The target is a bacterial protein of the DUF1491 family, and the sequence used here may be one domain of it. The binder is a 114-residue nanobody (VHH).

Target sequence: MSDRLPVHIQIDAVLKKCTESGVFFYVPQRGDPHTGTILLKVSDTKGQCKLLSQMRDMDDNLTWFNVLGADIVADADADSYITQSKNIDPDQWIIEIEDASLQNPFDLG

Starting nanobody: QVQLVESGGGLVQAEGSLRLSCLVSGDIPSPYVLGWYRQAPGKQREFVARIYVNGVAEYADSVRGRFTISKDNSKKTLYLQMGSLQPEDTAVYYCRLESYRSYWGQGTQVTVSS

Predicted structure:
Amino acid sequence: MSDRLPVHIQIDAVLKKCTESGVFFYVPQRGDPHTGTILLKVSDTKGQCKLLSQMRDMDDNLTWFNVLGADIVADADADSYITQSKNIDPDQWIIEIEDASLQNPFDLG
Amino acid sequence: QVQLVESGGGLVQAEGSLRLSCLVSGDIPSPYVLGWYRQAPGKQREFVARIYVNGVAEYADSVRGRFTISKDNSKKTLYLQMGSLQPEDTAVYYCRLESYRSYWGQGTQVTVSS
Repeated sequence: MSDRLPVHIQIDAVLKKCTESGVFFYVPQRGDPHTGTILLKVSDTKGQCKLLSQMRDMDDNLTWFNVLGADIVADADADSYITQSKNIDPDQWIIEIEDASLQNPFDLG
Repeated sequence: QVQLVESGGGLVQAEGSLRLSCLVSGDIPSPYVLGWYRQAPGKQREFVARIYVNGVAEYADSVRGRFTISKDNSKKTLYLQMGSLQPEDTAVYYCRLESYRSYWGQGTQVTVSS
């Protein structure tokens, strides 16, 4: 595994772009600045969202994964998982974004 | 450090059943996905089944309807119930914990005789 930027630098860059684009976000939990995983919720503000994290595929490539199995989940299910997750892994970053297009700002290209 | 230890493999006759277990220990990252993979002699390792943190399961087409993945969070154990086994299911079966880092077990041999 090659080194990558500390995760806080990646997060700060993405959230700056969200600010510049008028995309609302907040960070319910700040994780380990170097090696923390990212738990990302992207809400359509109409009761549905994506709940994503980065995980390794079989070829050891870092990919965004549907944490709850489905591409689109109800806000209530995602929020329940997030609430439980805060107490399990303090190194995890939790980031919530409101975007009607359900785009993942960490994976735009 | 995460460790995965499979058990329950063995020799079974066609149409028989086996239940594989995988004990997960160590500092388990979150979120994660648990799964079973298999590798037959001379073939690439292939996906069998995975289970998400909320209990949602996915299966390869070749095993759908015959195998059931499950987990017991209190025992930190992943299971694969295999039914209607056929000789083509013969392989080494691996447990995997998939997260920001990927962890594999040592594998357990399943041999299905005709």

The site on the target takes in strand residues Ser53 to Asp57, Leu62, Phe65 and Asn66, loop residues including Thr37, Met58 and Val67 to Gly69, and the helical Tyr81. Numbering runs sequentially along each chain and follows no antibody scheme.

All structures and outcomes below are computed predictions that have not been verified by measurement. Each trial modifies the best design so far, called the incumbent, and is compared with it.

## Trial 1: Pro31Leu

Once Pro31Leu is made, the binder is predicted to grip the target far more loosely than the incumbent does. Pro31, in CDR1, rests against target Ser53, Met55 and Val67, whereas the variant cannot be placed reliably. Leucine is also hydrophobic, but it may be too long here, and it lacks the ring that restrains the loop.

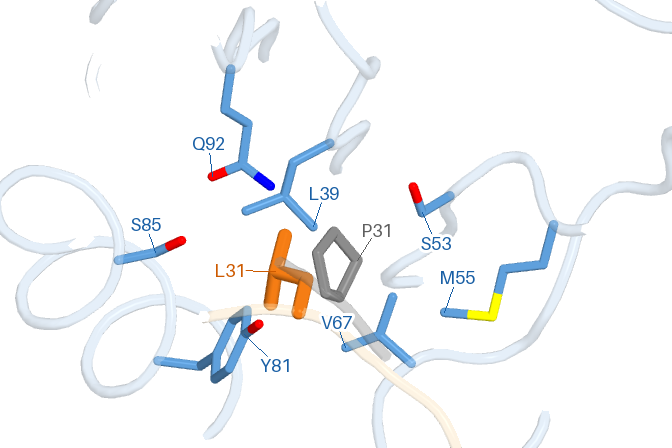
Pro31Leu is overlaid on the earlier pose near target Ser53, Met55 and Val67, with the old side chain gray, the new one orange and target residues blue. Dashes in these pictures mark polar contacts in a single prediction; the text follows the consensus of the predictions, so the two can differ.

## Trial 2: Val53Tyr/Glu58Ser/Ser99Asp

The model estimates that Val53Tyr/Glu58Ser/Ser99Asp greatly diminishes binding. In the incumbent, CDR2's Val53 lies against target Tyr81 and its Glu58 grazes target Gly69, while CDR3's Ser99 hydrogen-bonds to target Arg56, backbone to backbone. The variant's position is uncertain, and no single substitution can be blamed.

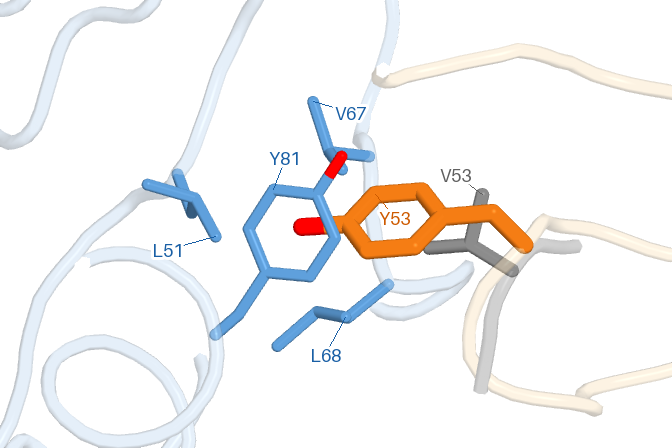
Val53Tyr is overlaid on the earlier pose beside target Val67, Leu68 and Tyr81.

## Trial 3: Tyr32Phe/Arg96Lys/Ser102Gly

With Tyr32Phe/Arg96Lys/Ser102Gly, the binder is expected to bind much more weakly than the incumbent. Binder Tyr32 and Ser102 only brush target Met55 and Arg56, respectively, but CDR3's Arg96 hydrogen-bonds to the backbone of target Arg56 and Asp57. No dependable complex emerges, and this trial alone cannot separate the three effects.

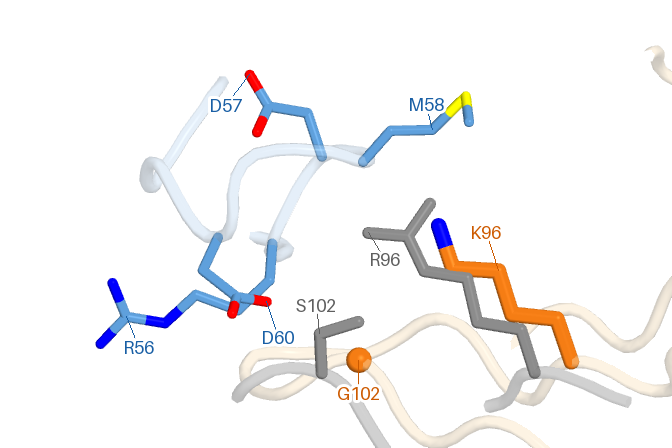
Arg96Lys and Ser102Gly are shown with target Arg56, Asp57 and Met58.

## Trial 4: Arg96Lys

In silico, the Arg96Lys variant's affinity declines relative to the incumbent, and its binding mode is unclear. Lysine keeps the positive charge, but arginine's broad guanidinium group is probably better at bridging the backbone of target Arg56 and Asp57. The decline is smaller than in trial 3, suggesting that the other substitutions there add to the cost.

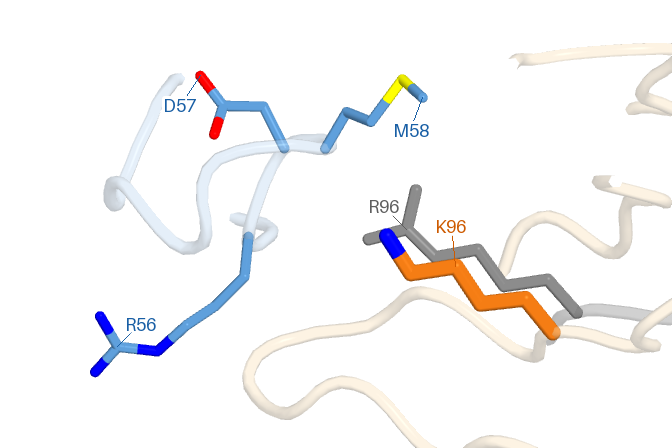
Arg96Lys is shown beside target Arg56, Asp57 and Met58.

## Trial 5: Val53Ile

With Val53Ile, the modelled binder holds the target less firmly. Binder Val53 packs against the ring of target Tyr81, and the isoleucine variant finds no convincing placement. Isoleucine is just one carbon larger, so space here may be tight, which would also fit the tyrosine in trial 2.

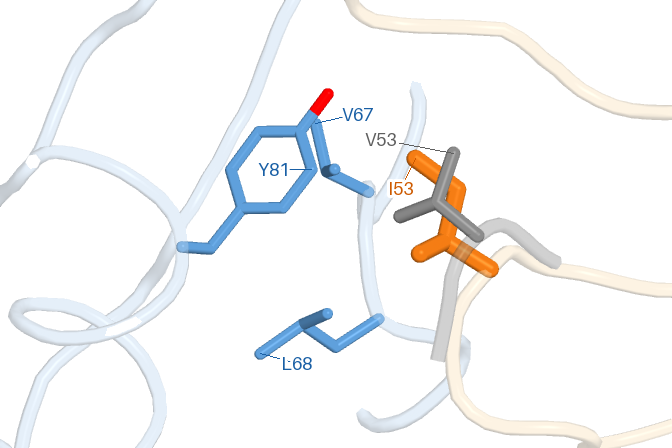
Val53Ile is shown with target Val67, Leu68 and Tyr81.

## Trial 6: Ser30Asp

For Ser30Asp, the computed verdict is destabilizing for binding. CDR1's Ser30 hydrogen-bonds to target Tyr81 and has a backbone hydrogen bond with target Gln92. The variant's contacts cannot be read reliably, but aspartate adds bulk and a negative charge that nearby target Asp89 may repel.

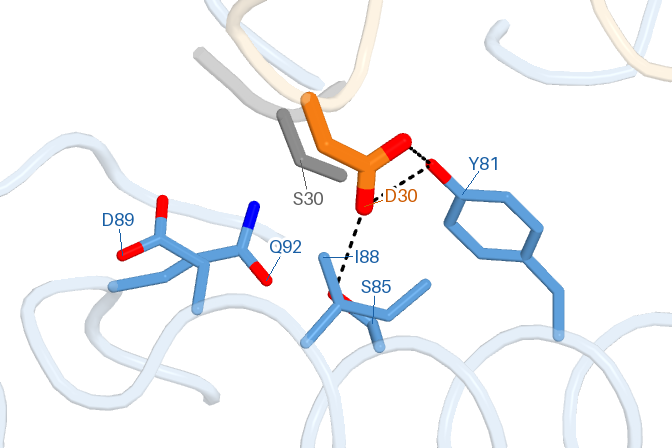
Ser30Asp is shown among target Tyr81, Asp89 and Gln92.

## Trial 7: Glu58Arg

Once Glu58Arg is made, the predicted grip is far looser than the incumbent's. Binder Glu58 scarcely reaches target Gly69, and the variant has no well-defined pose. So faint a contact does not explain so large a loss, though the charge reversal could matter.

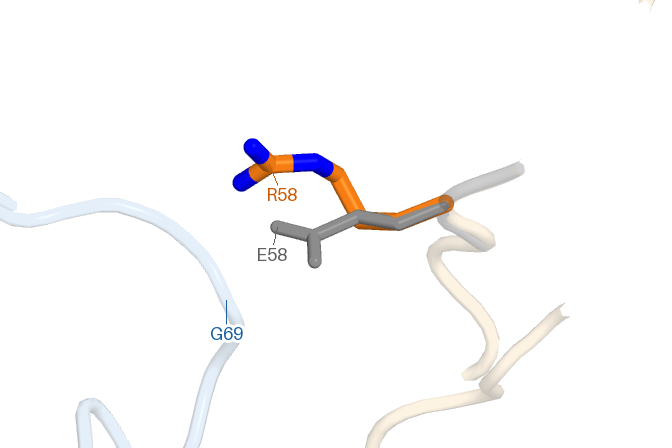
Glu58Arg is overlaid on the earlier pose near target Gly69.

## Trial 8: Tyr100Glu

The model estimates that Tyr100Glu sharply reduces binding. CDR3's Tyr100 hydrogen-bonds to target Arg4, packs against target Arg4, Thr37 and Leu62, and makes a backbone hydrogen bond with target Arg56. Glutamate might in principle pair with that Arg4, yet the variant does not dock convincingly. A carboxylate is probably a poor replacement for the ring's nonpolar surface.

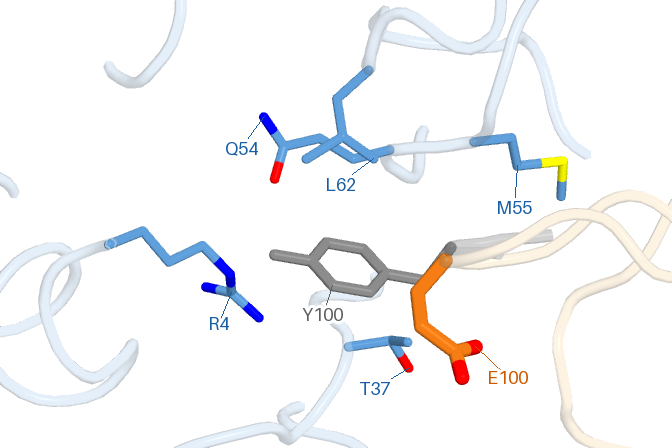
Tyr100Glu is shown with target Arg4, Thr37 and Leu62.

## Trial 9: Tyr52Ser

The Tyr52Ser binder is predicted to bind much more weakly than the incumbent. CDR2's Tyr52 spreads across target Phe65, Val67, Leu68 and Gly69, while the serine variant's placement is unresolved. Serine keeps a hydroxyl but is likely too small and polar to cover this hydrophobic stretch.

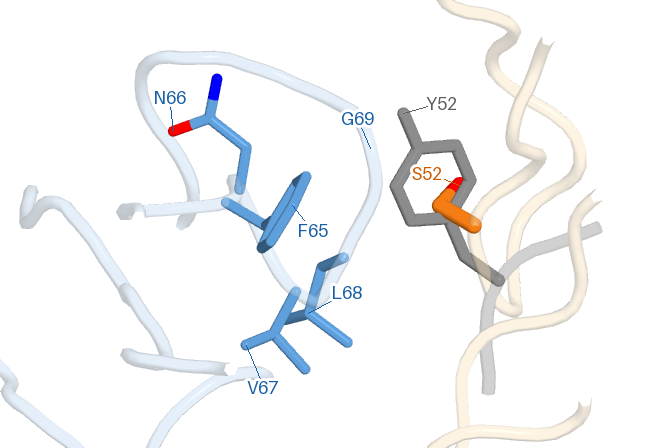
Tyr52Ser is shown against target Phe65 to Gly69.

## Trial 10: Ser102Thr

In silico, the Ser102Thr variant's affinity is on par with the incumbent's. Both side chains at this CDR3 position only skim target Arg56, so the added methyl appears to contribute little. Framework Arg45 loses contact with target Met58 at no evident cost. The substitution is not kept.

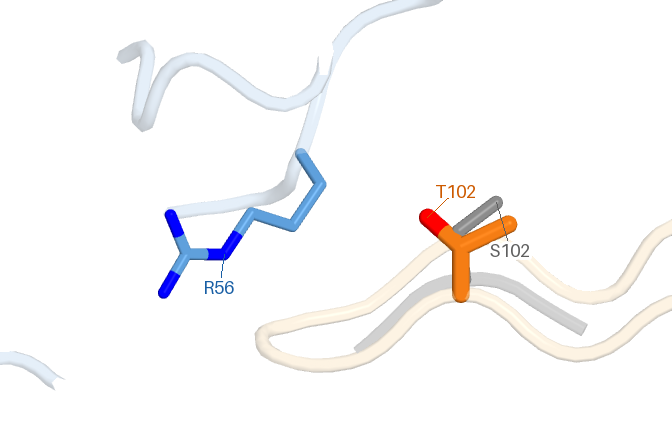
Ser102Thr is shown near target Arg56.

## Trial 11: Ser102Tyr

With Ser102Tyr, the binder is expected to hold the target about as firmly. Unlike serine, the tyrosine packs against target Arg56. However, framework Tyr37 and Arg45 leave target Met58, and binder Arg96 loses its bond to the backbone of target Asp57. Gains and losses may cancel, and the incumbent stays.

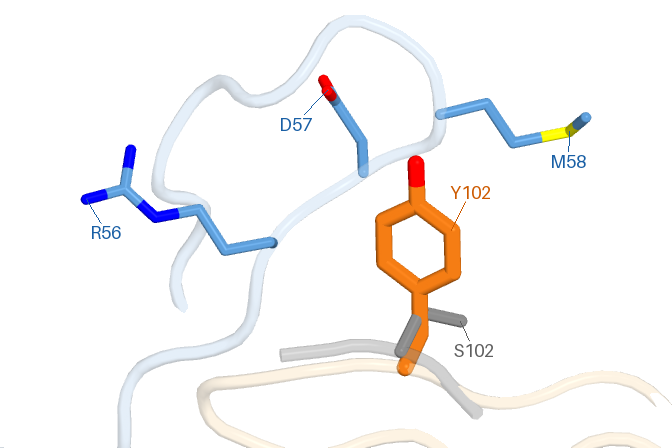
Ser102Tyr is shown with target Arg56, Asp57 and Met58.

## Trial 12: Pro31Val/Tyr52Phe/Val53Ile

For Pro31Val/Tyr52Phe/Val53Ile, the computed verdict is strongly destabilizing. The three original residues together cover target Ser53, Met55, Phe65, Val67 to Gly69 and Tyr81, and the variant yields no trustworthy complex. Val53Ile is already unfavorable alone, and losing the proline may add to that. The phenylalanine's own effect cannot be judged here.

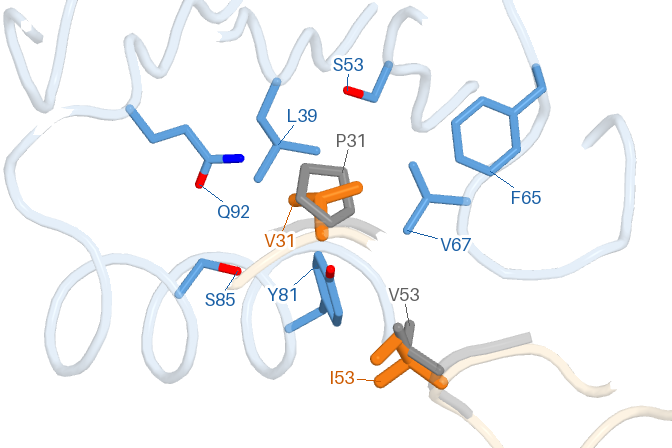
Pro31Val and Val53Ile are shown with target Ser53, Phe65, Val67 and Tyr81.

## Trial 13: Arg101Tyr

Once Arg101Tyr is made, the binder is predicted to grip the target far more tightly, and this variant becomes the incumbent. Old and new side chains at this CDR3 position both just graze target Arg56, although neighboring binder Tyr100 gains packing against target Gln54. The contacts explain little of so large a gain. Removing a positive charge near the target's arginine may relieve repulsion, or the loop may settle differently.

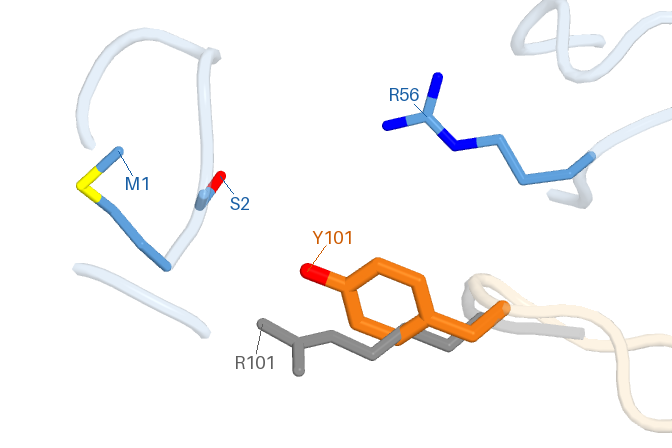
Arg101Tyr is shown with target Met1, Ser2 and Arg56.

## Trial 14: Arg96Tyr

The model estimates that Arg96Tyr greatly weakens binding. In the new incumbent, binder Arg96 only lightly touches target Arg56, Asp57 and Met58, yet replacing it leaves the complex ill-defined. Since lysine also fares poorly, arginine's particular shape and hydrogen-bonding capacity may matter more than these light contacts suggest.

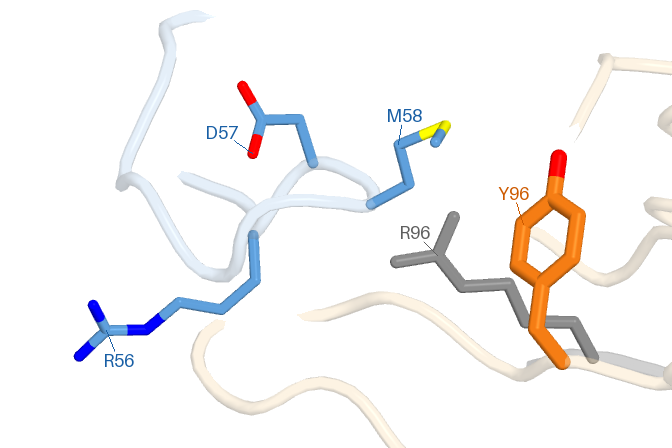
Arg96Tyr is shown beside target Arg56, Asp57 and Met58.

## Trial 15: Tyr100Leu

The Tyr100Leu binder is predicted to bind far more weakly than the incumbent. Binder Tyr100 hydrogen-bonds to target Arg4 and packs against target Arg4, Thr37, Gln54 and Leu62, whereas the variant cannot be positioned with confidence. Leucine has less reach and no hydroxyl, and in this background nothing seems to compensate.

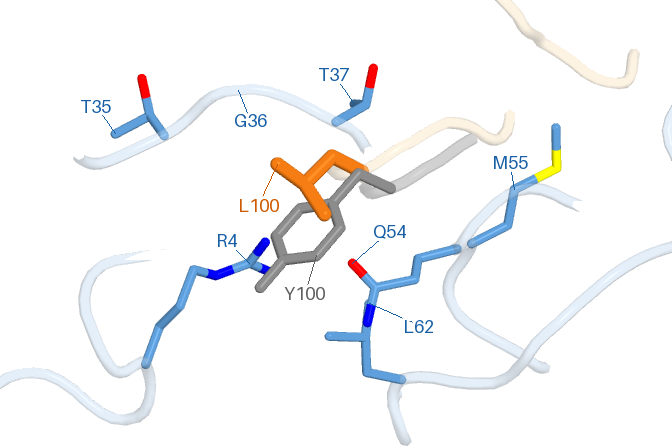
Tyr100Leu is shown among target Arg4, Thr37, Gln54 and Leu62.

## Trial 16: Ser30Phe

In silico, the Ser30Phe variant's affinity falls steeply. Phenylalanine keeps the backbone hydrogen bond with target Gln92 and packs against target Ile88, but loses serine's bond to target Tyr81. Taken with the aspartate result, this suggests that the position suits a small, uncharged side chain.

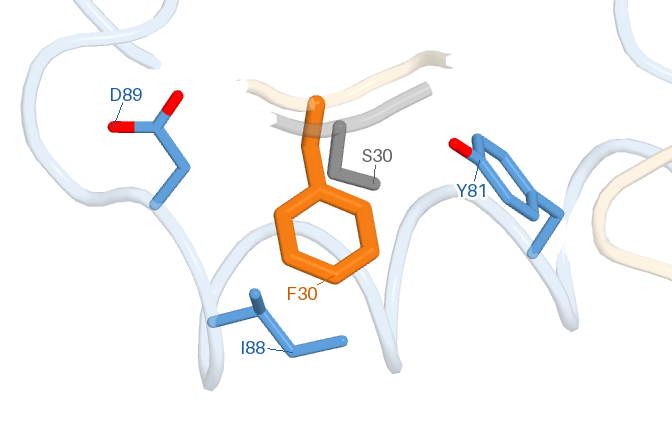
Ser30Phe is shown with target Tyr81, Ile88 and Asp89.

## Trial 17: Tyr52Phe/Glu98Gln/Tyr100Leu

With Tyr52Phe/Glu98Gln/Tyr100Leu, the modelled binder holds the target more firmly, and all three substitutions enter the incumbent. Binder Phe52 keeps the tyrosine's current contacts with target Leu68 and Gly69 and adds Phe65. In CDR3, Glu98 packs only against target Met55, while Gln98 also reaches target Phe65 and hydrogen-bonds to the backbone of target Arg56. Binder Leu100 gives up target Arg4 and Gln54, retains Thr37 and Leu62, and makes a backbone hydrogen bond with Arg56.

CDR1 contacts change too. Binder Ser30 trades its bond to target Tyr81 for backbone hydrogen bonds with target Thr37 and Asp89, also packing against the latter, and binder Pro31 leaves target Phe65.

Tyr100Leu is very costly alone, so its effect appears to depend on its partners. Glutamine's amide can donate a hydrogen bond to a backbone carbonyl, which glutamate cannot. That may help, but no variant isolates its contribution.

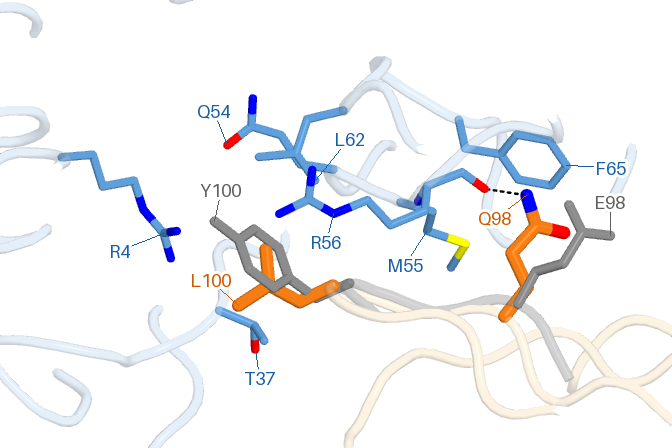
Tyr100Leu and Glu98Gln are shown with target Thr37, Met55, Arg56, Leu62 and Phe65.

## Trial 18: Val33Ile

For Val33Ile, the computed verdict is stabilizing for binding, and the substitution is kept. CDR1's Val33 packs against target Met55 and Phe65, but isoleucine contacts only Met55. Binder Phe52 and Gln98 also leave target Phe65, and Phe52 gains target Val67. The extra carbon may improve the hydrophobic fit, though the contacts do not clearly account for the gain.

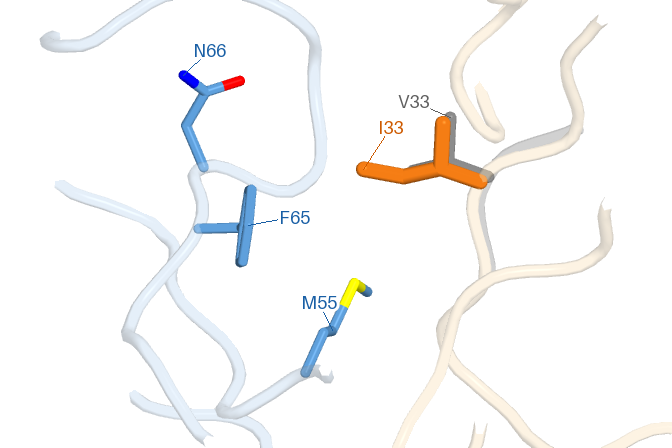
Val33Ile is shown with target Met55, Phe65 and Asn66.

## The resulting design

The best design overall carries Val33Ile/Tyr52Phe/Glu98Gln/Tyr100Leu/Arg101Tyr. It has a confidently modelled interface and is predicted to bind far better than the starting nanobody.

Final sequence: QVQLVESGGGLVQAEGSLRLSCLVSGDIPSPYILGWYRQAPGKQREFVARIFVNGVAEYADSVRGRFTISKDNSKKTLYLQMGSLQPEDTAVYYCRLQSLYSYWGQGTQVTVSS

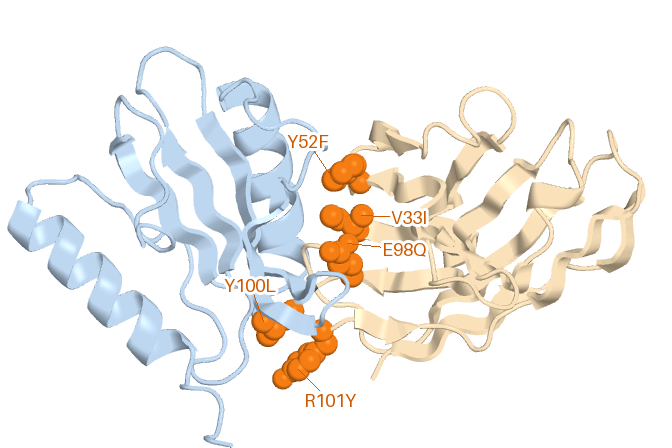
The final complex is shown with the target pale blue, the binder pale orange and the side chains that differ from the start as orange spheres.

## What the target wants from a binder

The predictions favor closely fitted nonpolar side chains over target Met55, Val67 to Gly69 and Tyr81. On the binder, that means proline at 31, isoleucine at 33, an aromatic ring at 52 and valine at 53, with a small, uncharged serine at 30.

They also favor hydrogen bonds to the backbone of target Arg56 and Asp57, supplied by binder Arg96, Gln98 and the backbone of Ser99. Binder position 100 covers target Thr37 and Leu62 and suits tyrosine, with leucine succeeding only alongside Phe52 and Gln98. Tyrosine is much preferred to arginine at binder position 101, while 102 tolerates serine, threonine or tyrosine.

The binder changes that the predictions disfavor are replacing Pro31 or Arg96, enlarging Ser30 or Val53, shrinking position 52 to serine, and placing glutamate at 100 or arginine at 58.